# Mutating an antibody against ribosomal protein eL31

The target is large ribosomal subunit protein eL31 from Aeropyrum pernix: MPSEGTWVYVVNLRRVYWGRRTRRAIRAVRMVREFVRRHTKADEVVIDNELNNYIWSRSREKPPARVKIIVSIREEEPEEGGERIRKAVVRLAGRKLRPGRYKG

The starting Fv, numbered sequentially along each chain, is: VH: QVQLQQSGPRLVRPSQTLSLTCAISGDSVSSDSAAWSWIRQSPSRGLEWLGRTYYRSDWYNDYAVSVKSRITVNPDTSRNQFTLQLNSVTPEDTALYYCARHDYDSFGYYFDYWGQGTLVTVSS VL: QSALTQPASVSGSPGQSITISCTGTSSDVGAWDYVSWYQQHPDKAPKVLLYEVSNRPSGVSSRFSGSKSGNTASLTISGLQAEDQADYHCSSYTYDSTWVFGGGTKLTVL

Here is the predicted structure of the unmutated complex.
């Protein structure tokens, strides 16, 4: 598998509605982060402000049931020795982008 | 095809508010696939991104730290335009001001359409 | 002061290759791969040459190429031509979801 690339995913967030209403948006952001870790093996996941704003846009109790995301993966060497890390940067995808692999 | 047409005064006195308008054709200011920015250019600092407005189920803004305390960018959906307001201007705000668009349905994150530019002088 | 550092000017002769650097930080050039380069002729709005470090939009010559290493991006113009005399600007998306630009580089073709 290539170590770097760009992917478009649709993340199902409906399970956040099974828990407390007041924590749904927080849990939705956490689900996106964990989804990305599972699918990309990223060590670090950075969520762009636009994506975060979209998840919170209606209320903390009404996050979207699904969200389309663009995930860009790269490997970095840390400043002080050690292993290379896989960093995922996640932003909100436009509606016209189809899920799949785009770059890499 | 998208076109951006700028308007607004070219001379502003220090301490006043600079106001510029960017009219959009070929797209909607409320498009959830685009964002709308103001960028200025001066000989001493080159190009400087100031801020943007965009619609994602609600309206949001992001502003450059250097102007965040003085700037507002507002959409006007009825006129299909967006505005820049920069408060408490000084001669350091003298610049050529551009409005610009970028598209979320691409991976590029670059400004694909630019207005014609408005040279604004801040002077007594 | 611009957020990204570019040389103020560079020069070259027709046919040569030149490289313009753009140095930022881990919060901008080093954070995302959303680095773009713009060419600007006098009295004109900037026009994109490269996006996402190295991609060329349709209509941009293959003489323009780009790369990035760490916190530094580079624009290379090969086969330099008189028409390349212009100002060149780099930009980067930041970790705070904002944009920053370099101070610009004036390219002179001798």
């Amino acid at each position: 598998m290539p170590s770097e690339g760009t992917w478009v995913y649709v993340v199902n967030l409906r399970r956040v509605y099974w828990g407390r209403r007041t924590r749904r948006a927080i849990r939705a952001v956490r689900m996106v982060r964990e989804f990305v870790r599972r699918h990309t093996k990223a060590d670090e996941v950075v969520i762009d402000n636009e994506l975060n704003n979209y998840i919170w846009s209606r209320s903390r109790e009404k996050p979207p049931a699904r969200v389309k995301i663009i995930v860009s993966i790269r490997e970095e060497e840390p400043e002080e020795g050690g292993e290379r890390i896989r960093k995922a940067v996640v932003r909100l995808a436009g509606r016209k982008l189809r899920p799949g692999r785009y770059k890499g | 095809q998208v076109q951006l047409q700028q308007s607004g005064p070219r001379l502003v006195r220090p301490s006043q508010t600079l106001s510029l308008t960017c009219a959009i054709s070929g797209d909607s200011v409320s498009s959830d696939s685009a964002a709308w920015s103001w960028i200025r250019q001066s000989p001493s600092r080159g190009l400087e991104w100031l801020g943007r407005t965009y619609y994602r189920s609600d309206w949001y803004n992001d502003y450059a730290v250097s102007v965040k305390s003085r700037i507002t960018v507002n959409p006007d959906t009825s006129r299909n335009q967006f505005t820049l307001q920069l408060n408490s201007v000084t001669p350091e705000d003298t610049a050529l001001y551009y409005c610009a668009r970028h598209d979320y349905d691409s991976f590029g994150y670059y400004f694909d359409y630019w207005g014609q530019g408005t040279l604004v002088t801040v002077s007594s | 002061q611009s957020a990204l550092t570019q040389p103020a000017s560079v020069s070259g002769s027709p046919g040569q290759s030149i490289t313009i650097s753009c140095t930022g930080t881990s919060s901008d050039v080093g954070a995302w791969d959303y680095v773009s380069w713009y060419q600007q002729h006098p009295d004109k709005a900037p026009k994109v040459l490269l996006y996402e470090v190295s991609n060329r939009p349709s209509g941009v010559s293959s003489r323009f190429s780009g790369s990035k290493s760490g916190n530094t991006a580079s624009l290379t113009i090969s086969g330099l031509q008189a028409e390349d005399q212009a100002d060149y600007h780099c930009s980067s998306y930041t970790y705070d979801s904002t944009w920053v630009f370099g101070g610009g580089t004036k390219l002179t073709v001798l």

Every structure and outcome here is a computed prediction, not a laboratory measurement.

## VL A31S and D33N

What verdict would you give VL A31S with D33N?

Neutral; predicted binding is flat, so the parent sequence stays. VL N33 replaces a salt bridge to target R74 with a hydrogen bond, while VL S31 bonds to target E76 and K87 instead of R74. These exchanges may cancel.

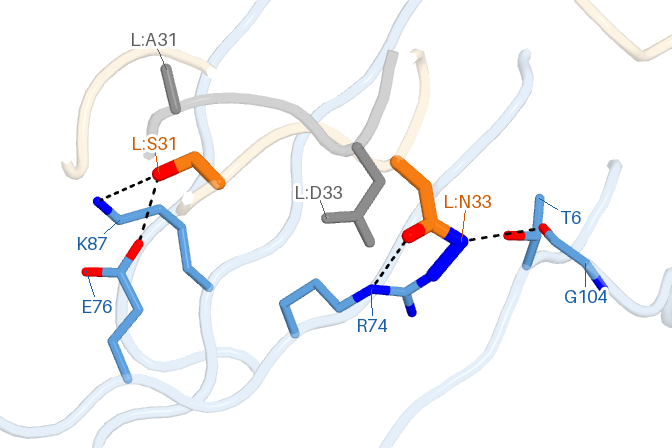
VL A31S and D33N (old side chains gray, new orange) near target R74, E76 and K87 (blue). Dashes in these pictures mark polar contacts in a single prediction; the text counts only contacts that most of the models share.

## VH S106E with VL A31G and S36T

How do these three mutations affect binding strength?

Predicted strength increases slightly, making this the parent sequence. VH E106 and VL G31 lose backbone hydrogen bonds to target R91 and R74, respectively, and VL T36 makes no lasting contact. The benefit may be indirect, as VL Y95 now rests against target K87 and V89.

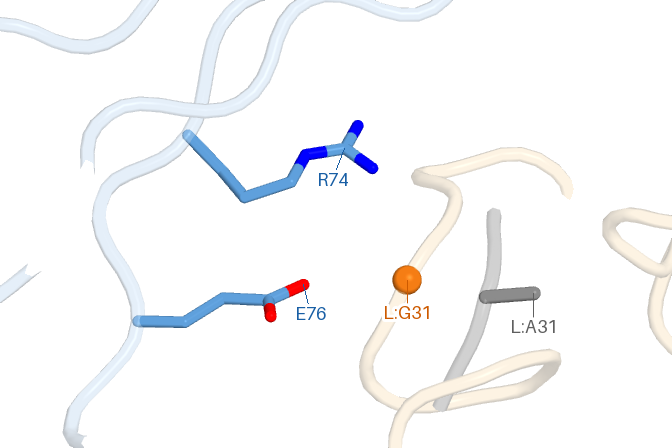
VL A31G near target R74 and E76.

## VH Y54N, Y60L and Y104H

Does replacing these tyrosines reduce binding?

No, predicted binding holds, though the mutant is not kept. VH N54 and L60 give up hydrogen bonds to target N53. In possible compensation, VH N54 and H104 bond to target E50, and VH L60 meets target Y54.

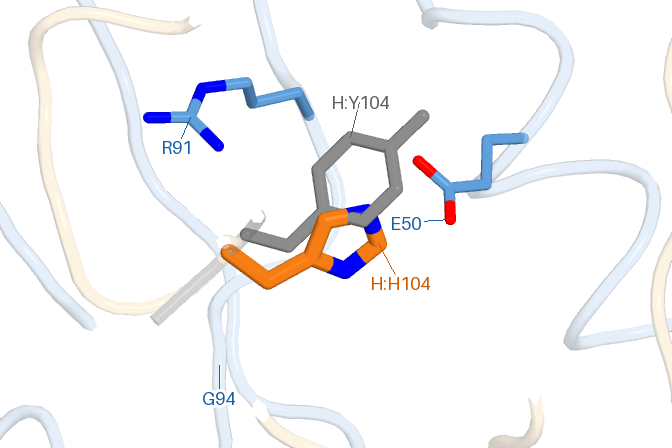
VH Y104H near target E50, R91 and G94.

## VH Y60V and Y104N with VL Y34H and S97T

Does this mutant hold the target more tightly?

Seemingly not; its predicted grip loosens greatly, and it is discarded. The original residues touch target N53, E50, R91 and D48. Shrinking three tyrosines may remove too much packing, but the mutant cannot be placed reliably, so its contacts are unknown.

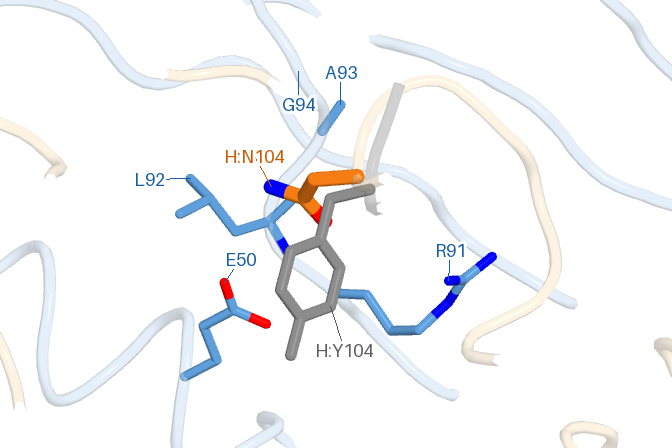
VH Y104N with target E50, R91 and G94.

## VH R101K and E106S with VL Y95W

How would you rate this trio?

Neutral; modelled binding is level, and the parent sequence stands. Like tyrosine, VL W95 covers target V46, K87 and V89, suggesting either ring suits this patch, although a hydrogen bond to target E76 goes. Neither new VH residue makes steady contact.

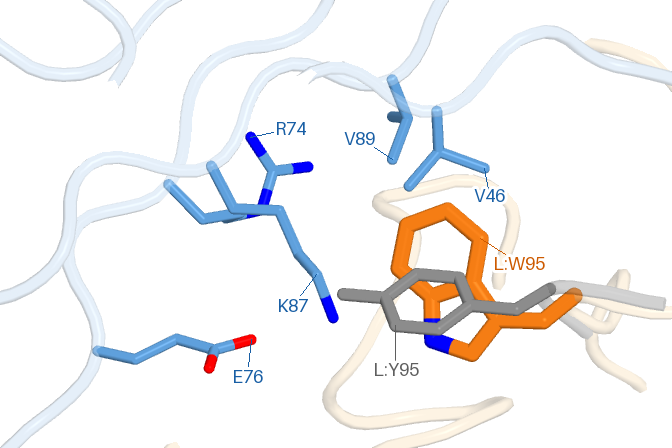
VL Y95W near target V46, K87 and V89.

## VH E106S with VL S27D

What is the impact of VH E106S with VL S27D?

Predicted strength is essentially unaffected, so neither is kept. VH S106 regains its backbone bond to target R91, perhaps offset by VL Y95 losing its packing against target K87 and V89. VL D27 finds no partner.

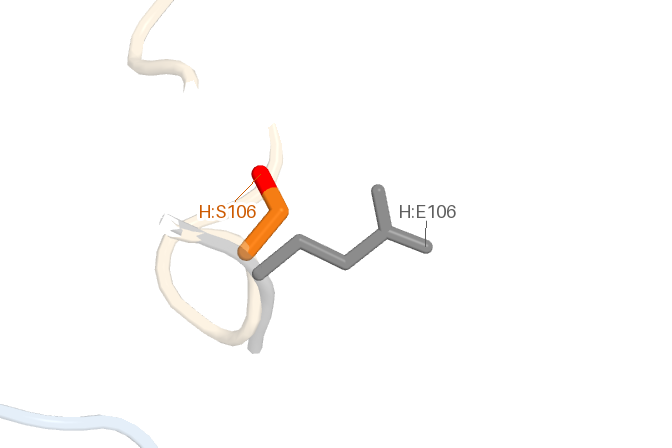
VH E106S, with no target residue close enough to draw.

## VH D58K and E106S with VL E52Y and D96Y

Do these four mutations reduce binding?

No, they increase predicted binding, and all enter the parent sequence. Where VL E52 only grazes target K103, the tyrosine lies against target T6 and hydrogen-bonds to it and to target S72. VH K58 settles against target S57, VH S106 bonds to target R91, and VL Y96 has no stable contact. VL Y52 plausibly contributes, but is not tested alone.

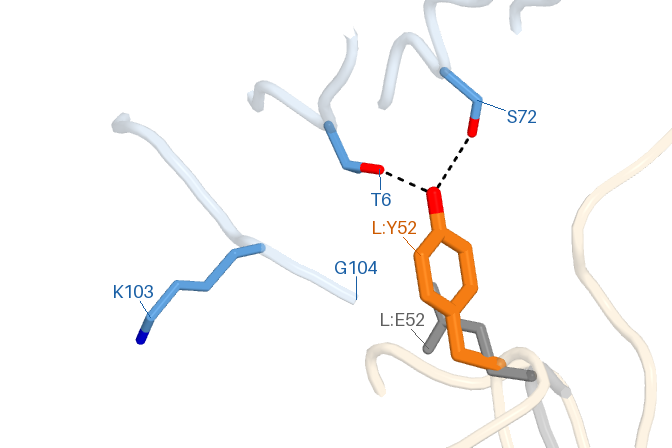
VL E52Y near target T6, S72 and K103.

## VH S106D with VL D33H

Does this pair tighten the antibody's grip?

Seemingly not; the modelled grip weakens sharply, and both are dropped. VH D106 keeps the backbone bond to target R91, but VL H33 abandons the salt bridge with target R74 for S72 and I73. The earlier asparagine still holds R74, so losing that partner may explain the difference.

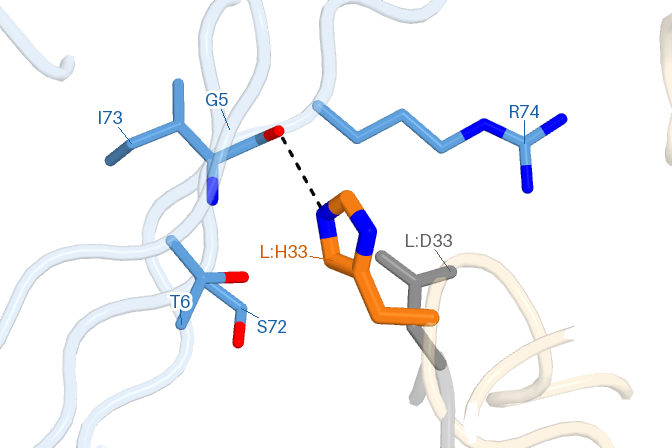
VL D33H near target S72, I73 and R74.

## VL S26K and Y96S

What is your verdict on VL S26K with Y96S?

Unfavourable; predicted binding goes down, and the parent sequence stays. VL K26 gains a salt bridge to target E79, and VL S96 brushes target N49. However, VL G31 loses its bond to target R74 and VL W32 its packing against target D48 and R91, suggesting a disturbed CDR-L1.

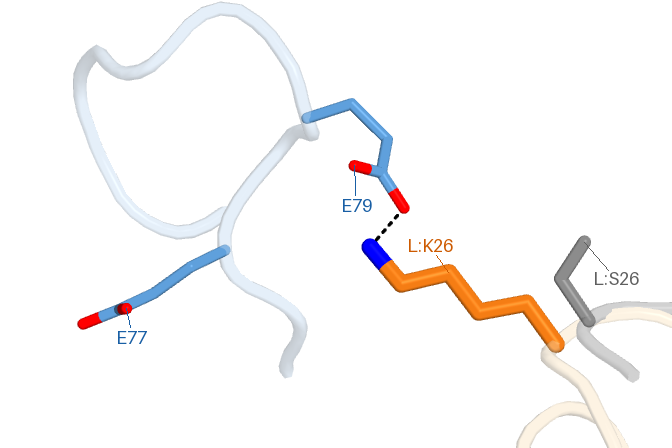
VL S26K near target E77 and E79.

## VH R56Y with VL Y96S

How does binding strength respond to this pair?

Computed strength hardly moves, and the mutant is set aside. VH Y56 keeps arginine's packing against target Y54 and L92 and adds target A93 and R95, while VL S96 contributes little contact. Hydrogen bonds lost by VH Y60 and D105 may offset the additions.

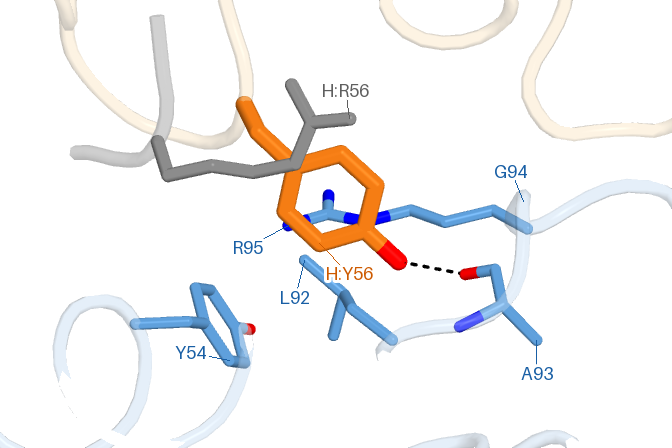
VH R56Y near target Y54, L92, A93 and R95.

## VH H102Y with VL Y96S

Does VH H102Y with VL Y96S weaken binding?

No, predicted binding rises slightly, and both join the parent sequence. VH Y102 hydrogen-bonds to target E50, which histidine does not steadily reach, and VH D62 bonds to target N49. VL S96 makes no lasting contact, but either mutation could be responsible.

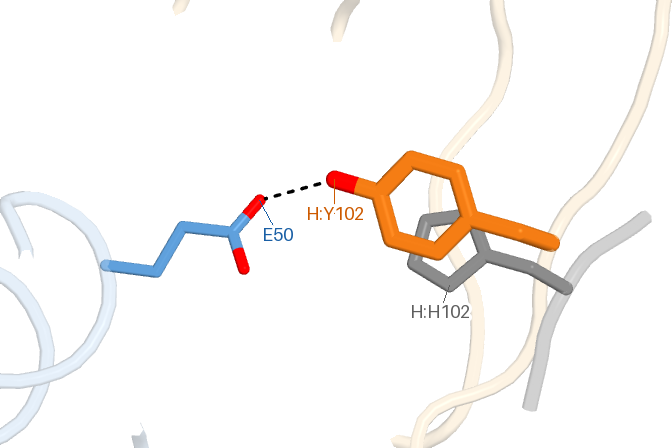
VH H102Y near target E50.

## VH R56T, S57F and D105H

Does this mutant hold on more firmly?

Seemingly not; its predicted grip stays similar, so it is not adopted. VH T56 trades target L92 for a bond to target S57, and VH F57 adds packing against target R58. VH H105 exchanges bonds to the backbone of target R95 and K96 for one to G94. The trades apparently balance.

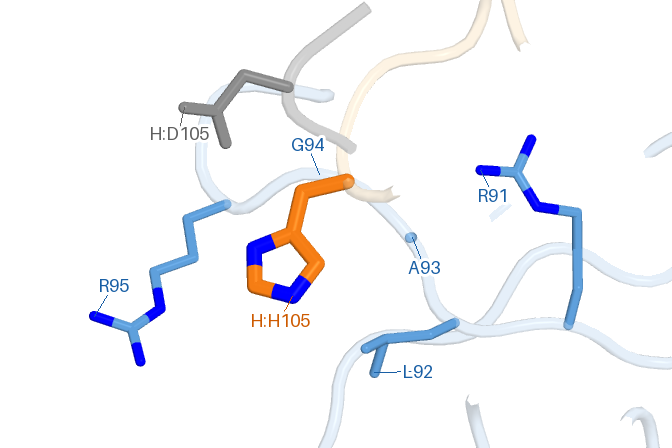
VH D105H near target L92, G94 and R95, with the old binder overlaid on the new pose.

## VH R52Y and F107I with VL Y93H

How would you judge these three mutations?

Unfavourable; expected binding falls, and none is kept. VH Y52 offers target E50 a hydrogen bond instead of a salt bridge, and VL H93 bonds to target D48 without tyrosine's packing. Either loss could matter. VH I107 touches more target residues than phenylalanine, which need not mean a better fit.

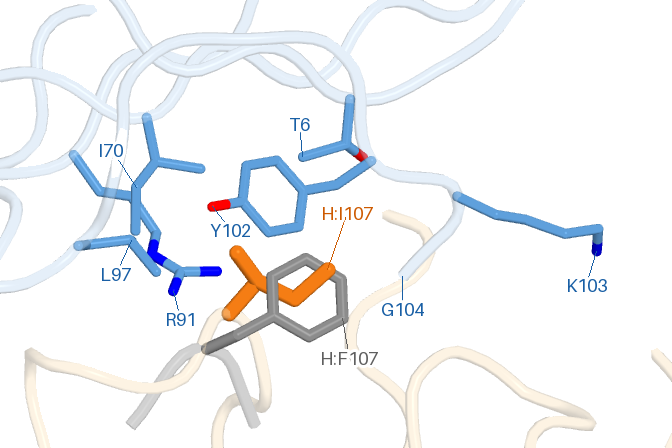
VH F107I near target I70, L97 and Y102.

## VH Y102Q

What does VH Y102Q do to binding strength?

Predicted strength is about the same, so tyrosine stays. Glutamine loses the hydrogen bond to target E50, and this isolated change suggests the bond is dispensable.

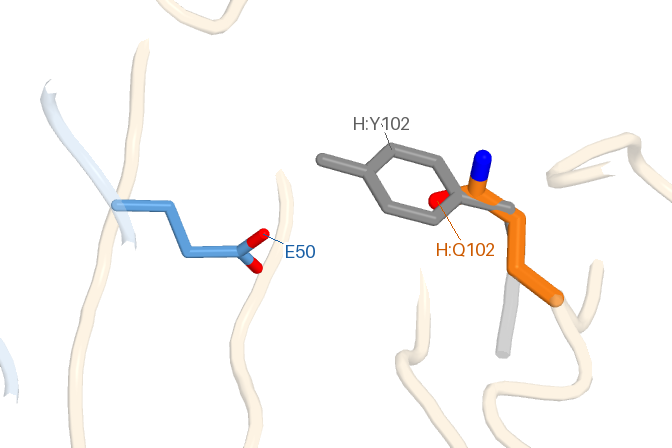
VH Y102Q near target E50.

## VH S57E, Y102Q and Y109W with VL R56K and S91T

Do these five mutations reduce binding?

No, predicted binding increases, and all are kept. VH E57 extends to target R58, a complementary charge, though only packing appears. VH W109 retains target R91, whose flat cationic group may suit a larger ring. VH Q102, W109 and R52 lose their bonds to target E50, while VH R56 gains a salt bridge there. Neither VL residue makes steady contact, and no single mutation can be credited.

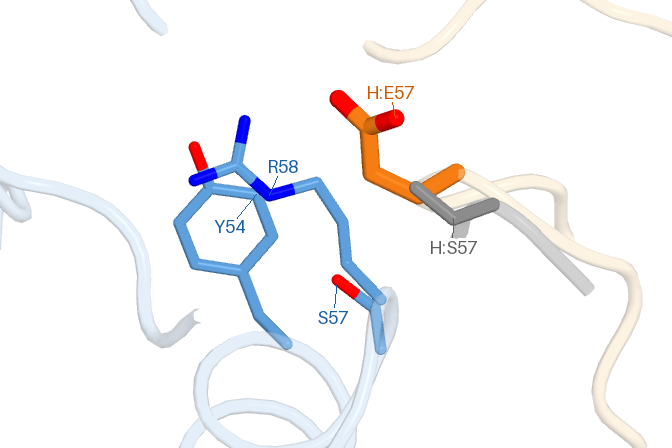
VH S57E near target Y54, S57 and R58.

## What eL31 wants from a binder

This last mutant is the best overall, predicted to bind far better than the start, with moderate confidence in its interface: VH: QVQLQQSGPRLVRPSQTLSLTCAISGDSVSSDSAAWSWIRQSPSRGLEWLGRTYYREKWYNDYAVSVKSRITVNPDTSRNQFTLQLNSVTPEDTALYYCARQDYDSFGWYFDYWGQGTLVTVSS VL: QSALTQPASVSGSPGQSITISCTGTSSDVGGWDYVTWYQQHPDKAPKVLLYYVSNKPSGVSSRFSGSKSGNTASLTISGLQAEDQADYHCTSYTYSSTWVFGGGTKLTVL

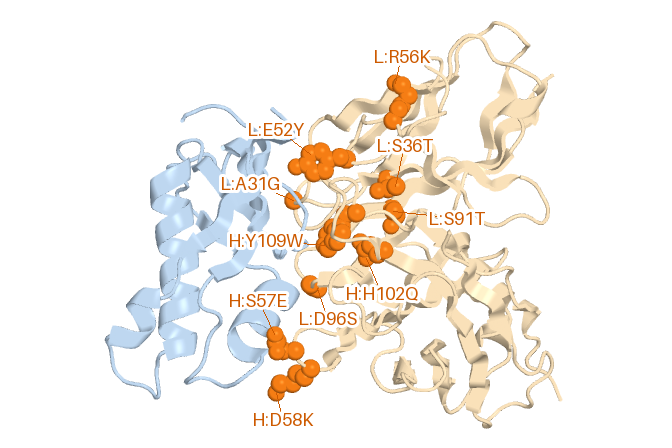
The final complex, with the target pale blue, the binder pale orange and mutated side chains as orange spheres.

The predictions favor aromatic side chains over the target's strands: VH F107 at target T6, I70 and Y102; VH W109 with VL W32 and Y34 around target R91; VL Y52 at target T6; and VL Y95 at target V46 and V89.

They also favor polar partners: VL D33 for target R74, VH D32 for target R95, a VH arginine for target E50, and VL Y93 and S97 for target D48. VH positions 56, 57 and 102 appear tolerant.

They argue against detaching CDR-L1 from target R74 or shrinking contact aromatics on both chains together, although both warnings come from combined mutations. A new contact alone does not ensure stronger predicted binding.